# Editing an antibody against general stress protein CsbD

The target is general stress protein CsbD from Hyphomicrobiaceae: MTDNAQAQKNTQTNTASPSGMRGEIEQKWGKFSHQEIRALKDNADLVSQVQSKYSLDHEEAKREVDAFANGRQL

The starting antibody Fv, with its heavy chain (HC) and light chain (LC) each numbered sequentially, is: VH: QVQLVQSGAEVKKPGSSVKVSCKASGYTDDVYTMHWVRQAPGQGLEWMGWIYPYFDRTQYNEKFKGRVTITADKSTSTAYMELSSLRSEDTAVYYCARFDQNVFYWGQGTTVTVSS VL: DIQMTQSPSSLSASVGDRVTITCKASQNIDINLAWYQQKPGKAPKSLISSASKLLSGVPSRFSGSGSGTDFTLTISSLQPEDFATYFCQQYYSSTSTFGQGTKVEIK

The predicted pose of the binder on its target:
């Protein structure tokens, strides 16, 4: 079953959900697609996307992201 | 494509309260912030507060010292602004403005006249 | 609160003129700025969001620029229907604020 490890590698980028902080984004903010989550560059990008997708002003969006991140960086 | 229709004009006596409604129609995301803004005759725009029904949060302009209460009814897509202890200087047009994906959509305005 | 200061408070211009209105924020608001047009007896009409994004249905003679603290609304060739009052608004803070307005009058 060595082909199984190769097949996992070949399909992992197409079907795998993000893990860690990106997996938590998926759980908390349903308006993000998996592709959008993978494309997030940093916490500032997350703030901008949350602001737009959730119709928040910048300060409220940053408040939500900072609480979620708890000191972590993307 | 969002349309906001506000309740009709009101004439009030000093010391009373007014409650203005703002009903949203058309297809929209369920997630938005509803703002209330007023404009006294010949004056600029004055922000009063907002409600974010999805997270059940509000923010108010401190100028109104708790005289303003903003609420929403998700089942009817209607927001409300109540201003109490009315004074003659509260005479203004009151607007709702829906903040949706970085764009404000404005209601037609509700004239409130406070006179003896 | 973030103070928004518009300049000028009023101006007189002729049809065909290029008109420039500025808005200055008391602190950095990034691009969290909108521009509105308001005619007497009417609700404000949204022109621009995110400092420079022209809204659908707004004539292309309107443009916005700037980031941080200094913002500009430009009308490249003033038309008769453009005589109105223009406001900026910041939505960076949880306590939104407006500029005091710029009245554009026919010369």
């Amino acid at each position: 079953m060595t082909d199984n490890a190769q097949a996992q590698k070949n399909t992992q980028t197409n079907t795998a959900s993000p893990s860690g902080m990106r997996g938590e984004i998926e759980q908390k903010w349903g308006k993000f697609s998996h592709q959008e989550i993978r494309a997030l560059k940093d916490n500032a990008d997350l703030v901008s996307q949350v602001q737009s997708k959730y119709s928040l002003d910048h300060e409220e969006a940053k408040r939500e992201v900072d609480a979620f991140a708890n000191g972590r960086q993307l | 494509q969002v349309q906001l229709v506000q309740s009709g004009a009101e004439v009030k006596k000093p010391g009373s309260s007014v409650k203005v409604s703002c009903k949203a129609s058309g297809y929209t995301d369920d997630v938005y912030t509803m703002h209330w803004v007023r404009q006294a005759p010949g004056q600029g725009l004055e922000w009063m507060g907002w409600i974010y029904p999805y997270f059940d949060r509000t923010q108010y302009n401190e100028k109104f010292k708790g005289r303003v209460t903003i609420t929403a009814d998700k089942s009817t897509s209607t927001a409300y602004m109540e201003l109490s202890s009315l004074r003659s200087e509260d005479t203004a047009v009151y607007y709702c403005a829906r903040f949706d994906q970085n764009v404000f959509y404005w209601g037609q305005g509700t004239t409130v006249t406070v006179s003896s | 609160d973030i103070q928004m200061t518009q300049s000028p408070s009023s101006l007189s211009a002729s049809v065909g003129d290029r008109v420039t209105i500025t808005c200055k924020a008391s602190q950095n608001i990034d691009i969290n700025l909108a521009w509105y047009q308001q005619k007497p007896g009417k609700a404000p009409k949204s022109l621009i969001s995110s400092a420079s994004k022209l809204l659908s249905g707004v004539p292309s003679r309107f443009s916005g620029s700037g980031s941080g603290t200094d913002f500009t609304l430009t009308i490249s060739s003033l038309q008769p229907e453009d005589f109105a009052t223009y406001f900026c608004q910041q939505y960076y803070s949880s306590t939104s604020t407006f500029g005091q307005g710029t009245k554009v009058e026919i010369k």

All structures and binding effects here are a computer model's estimates, not measurements.

## HC Asp29 to Thr, Tyr52 to Asp, Arg57 to Asn; LC Asn32 to Asp

HC Asp29 and HC Arg57 form salt bridges with the target's Lys31 and Glu60, respectively. HC Tyr52 hydrogen-bonds to the target's Tyr54 backbone and rests on its Leu56, while LC Asn32 hydrogen-bonds to its Gln51. What happens when all four change?

The variant is predicted to diminish binding sharply and has no reliable pose. Losing both salt bridges while adding acids near an acidic surface probably hurts. The starting antibody remains the working design.

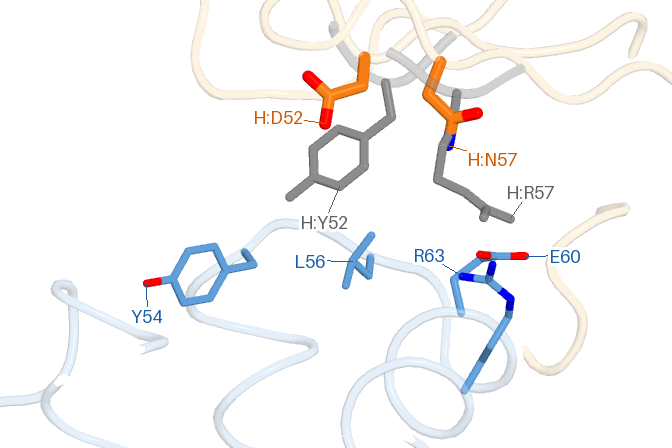
HC Arg57 to Asn and Tyr52 to Asp, laid onto the earlier pose near target Tyr54, Leu56, Glu60 and Arg63, with old side chains gray, new ones orange and target residues blue. These views use one predicted model apiece and draw its polar contacts as dashes; the text follows the consensus of the predictions, so the two can differ.

## HC Trp50 to Asn; LC Tyr91 to Lys, Ser93 to Thr, Ser94 to Tyr

HC Trp50 lies against target Glu60, and LC Tyr91 bonds backbone to backbone with target His58. LC Ser93 and Ser94 hydrogen-bond to target Glu59, the latter also to Glu60. How do their replacements fare?

They are predicted to diminish binding and are dropped. The pose is uncertain, but a tyrosine may fit poorly where a small serine bonded to the target's acids.

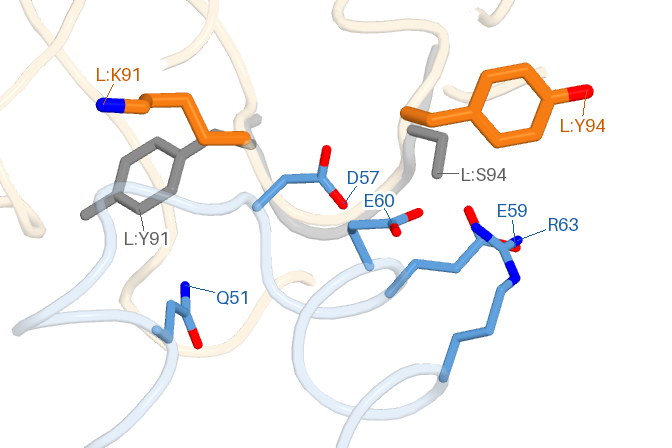
LC Ser94 to Tyr and Tyr91 to Lys, with target Gln51, Glu59 and Glu60.

## HC Trp50 to His, Tyr52 to Arg, Asn102 to Leu; LC Tyr91 to Phe

HC Trp50 touches target Glu60, HC Tyr52 meets Tyr54 and Leu56, and HC Asn102 grazes Gln51 and Ser52. LC Tyr91 holds the target's His58 backbone. What does this combination do?

It is predicted to boost binding and becomes the working design. HC Arg52 lies along target Leu56 and forms a salt bridge with Glu60, while HC Leu102 settles against Gln51 and Ser52. HC His50 only brushes target Asp57, and LC Phe91 keeps the backbone bond. LC Ser93 and Ser94 each lose a hydrogen bond to target Glu59, though the latter gains one to Asp57. Charge pairing and closer packing plausibly help, but no single edit can be credited.

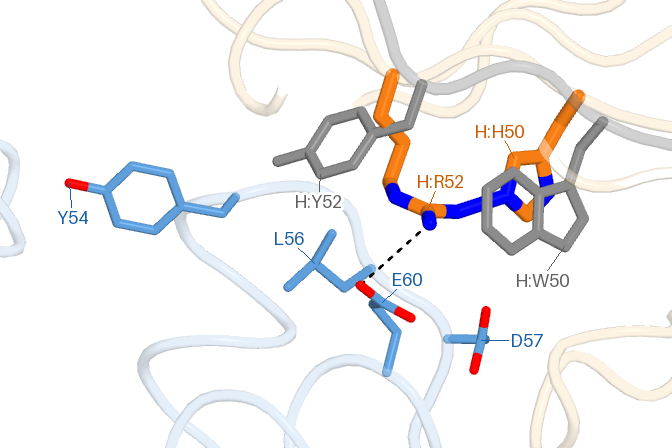
HC Tyr52 to Arg and Trp50 to His, with target Tyr54, Leu56, Asp57 and Glu60.

## HC Val31 to Tyr, Arg52 to Tyr; LC Asn32 to Asp, Ser93 to Asn

HC Val31 rests on target Tyr54, and HC Arg52 pairs with Glu60. LC Asn32 bonds to target Gln51, and LC Ser93 touches Glu59. Where do two tyrosines, an aspartate and an asparagine lead?

Predicted binding diminishes steeply, so the working design stands. With no dependable pose, the lost HC Arg52 salt bridge is just one suspect.

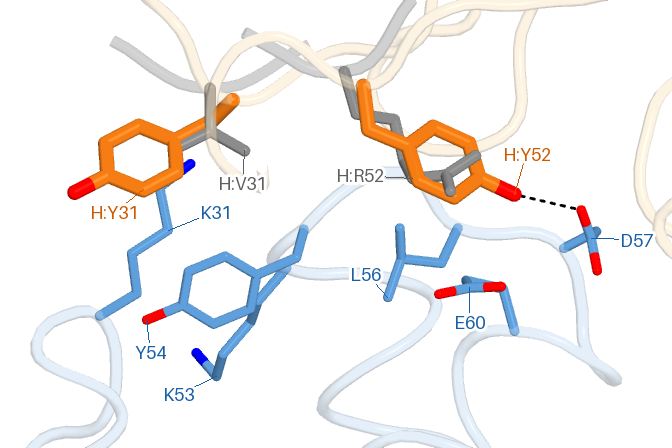
HC Arg52 to Tyr and Val31 to Tyr, with target Lys31, Tyr54, Leu56 and Glu60.

## HC Thr33 to Ser, His50 to Trp, Arg52 to Ala, Leu102 to Gly

HC Thr33 bonds to the target's Ser55 backbone, and HC His50 skims Asp57. HC Arg52 covers target Leu56 and Glu60, while HC Leu102 covers Gln51 and Ser52. What comes of enlarging one side chain and shrinking three?

This variant is predicted to diminish binding and is set aside. HC Ser33 keeps its bond and HC Trp50 reaches target Leu56 and Glu60, but HC Ala52 hardly touches Leu56 and HC Gly102 makes no lasting contact. The tryptophan apparently cannot replace the missing salt bridge and packing.

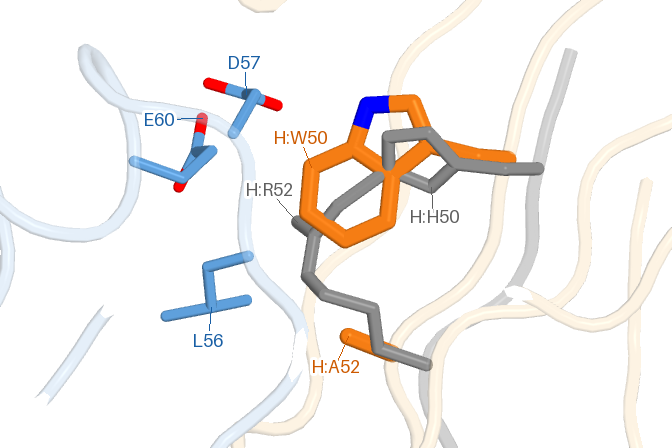
HC Arg52 to Ala and His50 to Trp, with target Leu56, Asp57 and Glu60.

## HC Arg57 to Tyr, Phe99 to Val; LC Ser93 to His, Ser94 to Arg

HC Arg57 pairs with target Glu60 and Glu64, and HC Phe99 presses on Ser55 and Leu56. LC Ser93 touches target Glu59, while LC Ser94 bonds to Asp57, Glu59 and Arg63. How does the interface respond?

The edits are predicted to diminish binding greatly, and none is kept. No clear pose emerges, though lost salt bridges, lost packing and crowding at the serine positions could all contribute.

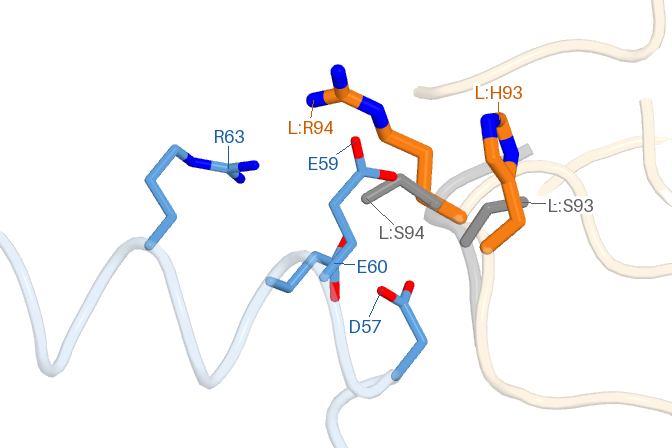
LC Ser94 to Arg and Ser93 to His, with target Asp57, Glu59, Glu60 and Arg63.

## LC Phe91 to Gln

LC Phe91 bonds to target His58 through its backbone. Does the side chain matter?

Glutamine is predicted to diminish binding, so phenylalanine stays. The backbone bond survives and LC Asn32 gains contact with target His58, leaving the drop unexplained. Perhaps an aromatic ring supports the antibody's loop.

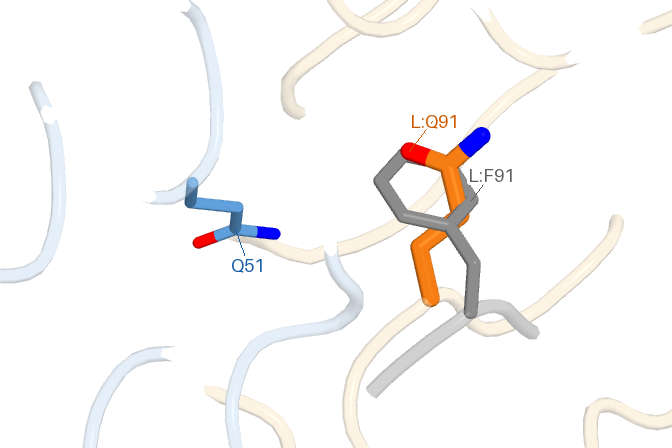
LC Phe91 to Gln, with target Gln51.

## HC Phe99 to Leu

HC Phe99 lies against target Ser55 and Leu56. What does another hydrophobic residue do here?

Leucine is predicted to diminish binding severely and is discarded. It touches target Ser55 and adds a backbone bond to it, and HC Arg52 gains a salt bridge with Asp57, but the contact from HC position 99 to Leu56 disappears. The broad ring seems to matter more than those polar gains.

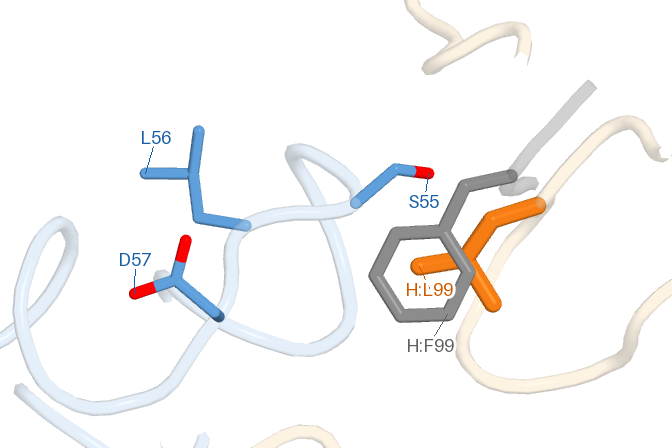
HC Phe99 to Leu, with target Ser55, Leu56 and Asp57.

## HC His50 to Arg, Arg52 to Lys, Arg57 to His, Gln101 to Tyr

HC His50 brushes target Asp57. HC Arg52 and Arg57 both pair with target Glu60, the latter also with Glu64, and the HC Gln101 backbone bonds to Ser55. What follows when the positive charges move?

A large drop in binding is predicted, and the working design holds. HC Lys52 and Tyr101 preserve the salt bridge and backbone bond, respectively. However, HC His57 loses steady contact, and HC Arg50 sits near target Arg63, where repulsion is likely. Placement of charge appears to matter.

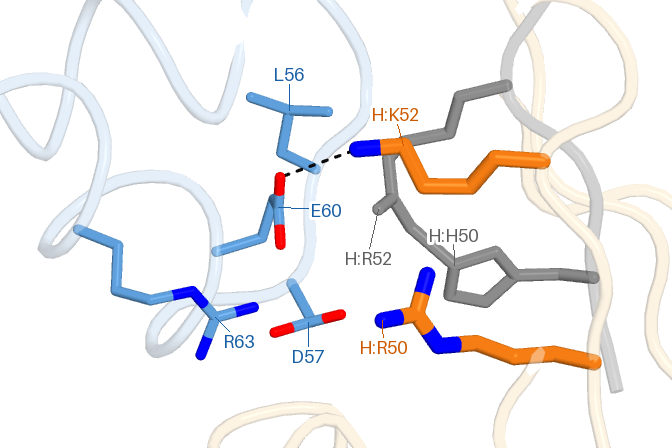
HC Arg52 to Lys and His50 to Arg, with target Leu56, Asp57, Glu60 and Arg63.

## HC Arg57 to Leu, Leu102 to Val; LC Asn32 to Asp, Tyr92 to Lys

HC Arg57 pairs with target Glu60 and Glu64, and HC Leu102 contacts Gln51 and Ser52. LC Asn32 bonds to target Gln51, while LC Tyr92 leans on His58 and bonds to the His58 and Glu59 backbones. What is the combined effect?

Binding is predicted to diminish markedly, and the variant is left behind. Its pose is unresolved, and with several contacts at stake, no one edit can be blamed.

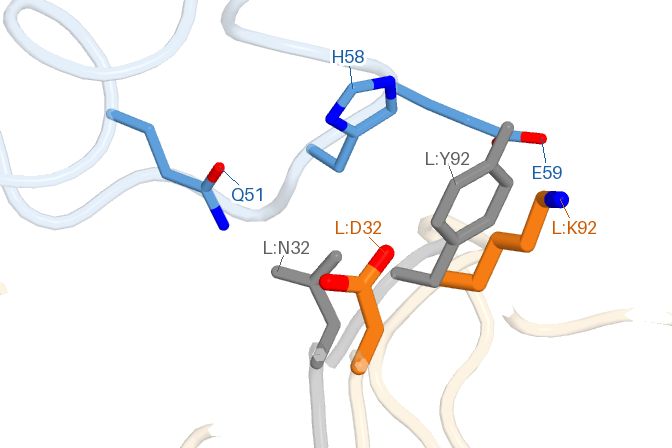
LC Tyr92 to Lys and Asn32 to Asp, laid onto the earlier pose near target Gln51, His58 and Glu59.

## HC Gln101 to His

The HC Gln101 backbone hydrogen-bonds to target Ser55. What difference does histidine make?

Predicted binding is essentially unchanged, and glutamine stays. The bond persists, probably because it needs no particular side chain.

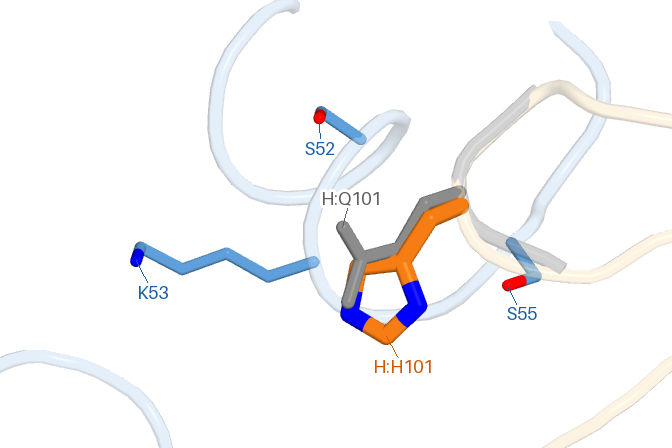
HC Gln101 to His, with target Ser52, Lys53 and Ser55.

## LC Asp30 to Leu

LC Asp30 has no lasting contact with the target. Does an edit here register?

Leucine is predicted to boost binding and joins the working design. It only grazes target His58, which explains little by itself. A nonpolar group may suit the edge of that ring better than a charge that prefers water.

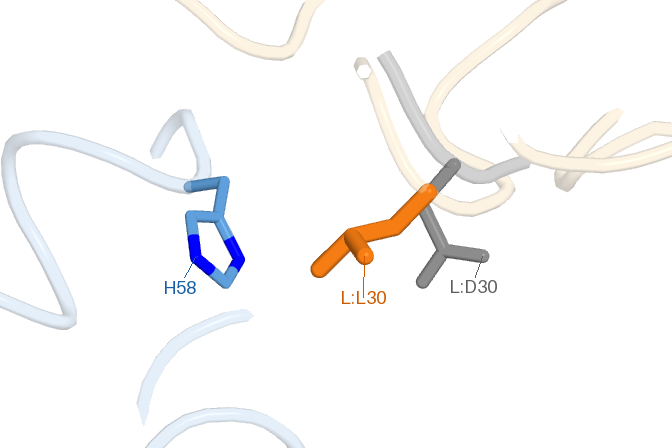
LC Asp30 to Leu, with target His58.

## HC Asp29 to Phe, Tyr32 to Asn, Asp100 to Glu, Gln101 to Glu

HC Asp29 forms a salt bridge with target Lys31. HC Tyr32 and Asp100 skim target Ser55, and the HC Gln101 backbone bonds to it. How does this set fare?

It is predicted to boost binding, and all four edits carry forward. HC Phe29 makes no steady contact, while the other three meet the target much as before. HC Val31 leaves target Lys31 and Tyr54, and HC Thr33 loses its bond to Ser55. Meanwhile, HC Phe99 gains a backbone bond to target Ser55, HC Leu102 packs against that serine, and LC Leu30 settles onto His58. The benefit may therefore be indirect, with a closer central fit outweighing losses at the edge.

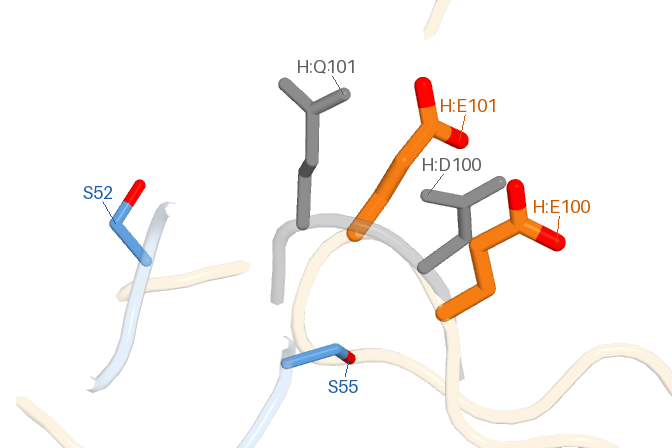
HC Gln101 to Glu and Asp100 to Glu, with target Ser52 and Ser55.

## HC Arg52 to Phe, Phe99 to His; LC Asn32 to Ser, Tyr92 to Trp

HC Arg52 pairs with target Glu60, and HC Phe99 covers Ser55 and Leu56. LC Asn32 bonds to target Gln51, and LC Tyr92 holds His58 and Glu59. What do three different rings and a serine bring?

They are predicted to diminish binding heavily and are not retained. The pose is unreliable, but losing the salt bridge and putting a polar ring beside target Leu56 are plausible costs.

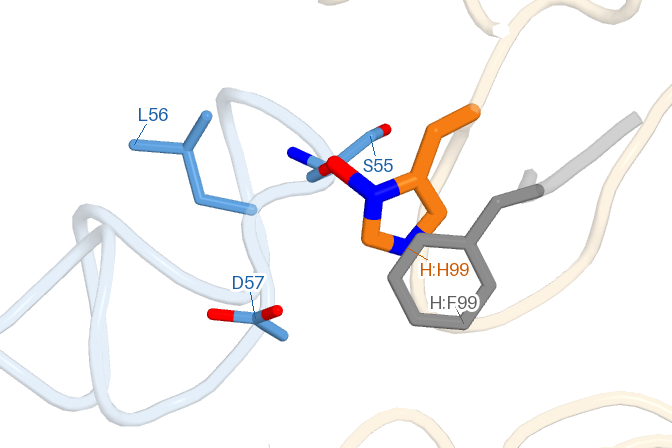
HC Phe99 to His, with target Ser55, Leu56 and Asp57.

## LC Leu30 to Phe, Asn32 to Gly, Phe91 to Tyr, Ser94 to Asn

LC Leu30 and Phe91 both meet target His58. LC Asn32 bonds to target Gln51, and LC Ser94 to Asp57 and Glu59. What happens when all four are exchanged?

The prediction is for much diminished binding, so nothing carries forward. No trustworthy pose shows why, though glycine cannot supply a side-chain bond to target Gln51.

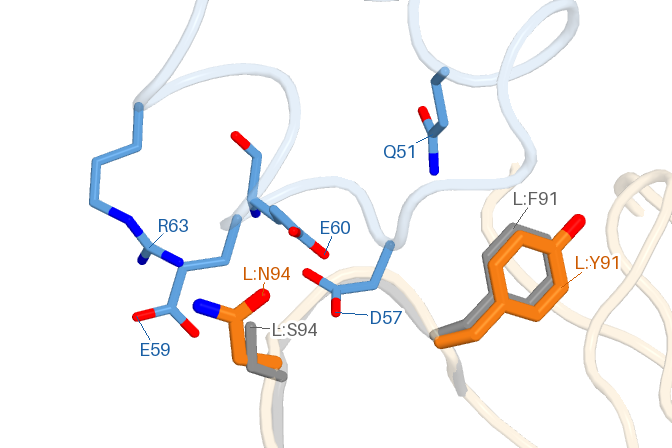
LC Ser94 to Asn and Phe91 to Tyr, laid onto the earlier pose near target Gln51, Asp57 and Glu59.

## HC Leu102 to Ile

HC Leu102 nestles against target Gln51, Ser52 and Ser55, with a backbone bond to Ser55. How does its isomer compare?

Isoleucine is predicted to diminish binding sharply, and leucine stays. Of those contacts only target Gln51 remains, although HC Asn32 gains a bond to Ser55. Branching closer to the backbone probably spoils the fit.

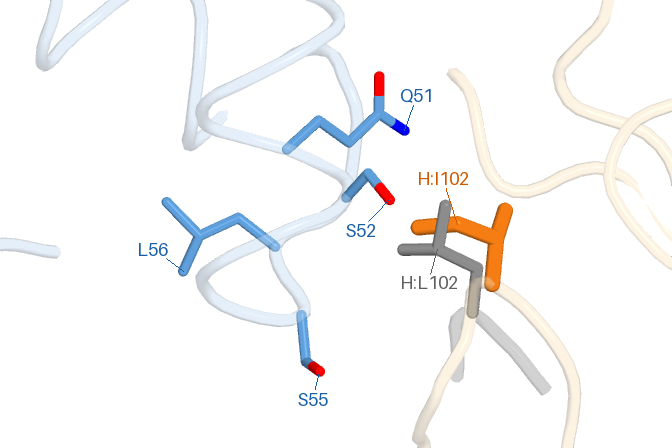
HC Leu102 to Ile, with target Gln51, Ser52, Ser55 and Leu56.

## LC Asn32 to Trp

LC Asn32 hydrogen-bonds to target Gln51. What does a large ring do in its place?

Tryptophan is predicted to diminish binding greatly and is not adopted. It touches target Ser48, Gln51 and His58 and hydrogen-bonds to His58, but the Gln51 bond and LC Leu30's packing on His58 vanish. Its bulk likely displaces better-fitting contacts.

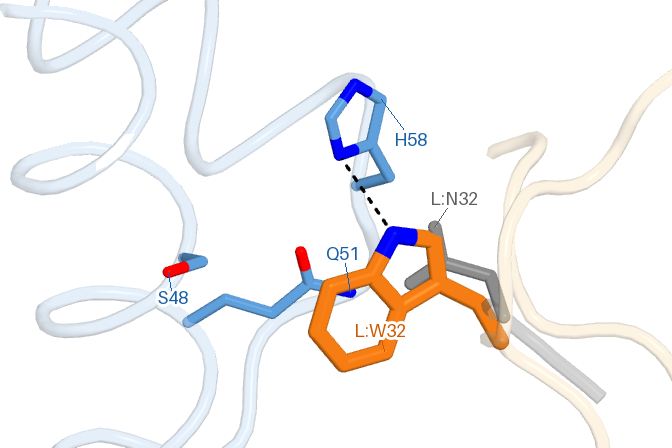
LC Asn32 to Trp, with target Ser48, Gln51 and His58.

## What the predictions favor

The best design is the final working design, predicted to bind far better than the start, with a confidently modelled interface. It carries HC Phe29, Asn32, His50, Arg52, Glu100, Glu101 and Leu102, plus LC Leu30 and Phe91.

Its sequence is: VH: QVQLVQSGAEVKKPGSSVKVSCKASGYTFDVNTMHWVRQAPGQGLEWMGHIRPYFDRTQYNEKFKGRVTITADKSTSTAYMELSSLRSEDTAVYYCARFEELVFYWGQGTTVTVSS VL: DIQMTQSPSSLSASVGDRVTITCKASQNILINLAWYQQKPGKAPKSLISSASKLLSGVPSRFSGSGSGTDFTLTISSLQPEDFATYFCQQFYSSTSTFGQGTKVEIK

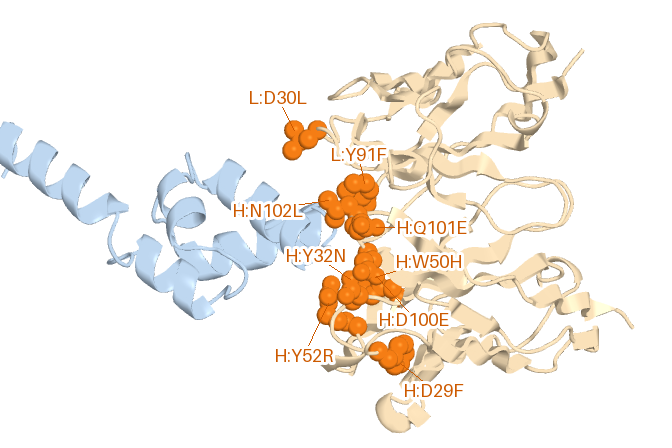
The whole final complex, with the target pale blue, the antibody pale orange and side chains that differ from the start as orange spheres.

The predictions favor gripping the target's Ser55–Asp57 loop and the helices on either side. That loop suits phenylalanine at HC 99, leucine at HC 102 and backbone hydrogen bonds to Ser55. At HC 101 the backbone makes the contact, leaving some freedom in the side chain. A positive charge at HC 52 complements target Glu60, though its benefit was never isolated.

On the light chain, the predictions favor leucine at LC 30 beside target His58 and a compact asparagine at LC 32 for Gln51. Aromatic residues at LC 91 and 92 accompany the backbone bonds to target His58 and Glu59, while serines at LC 93 and 94 bond to Glu59 and Asp57.

The clearest things to avoid are a smaller side chain at HC 99, branching near the backbone at HC 102, bulk at LC 32 and losing the ring at LC 91. Grouped edits also suggest, less firmly, keeping HC Arg57 and keeping positive charge away from the target's Arg63.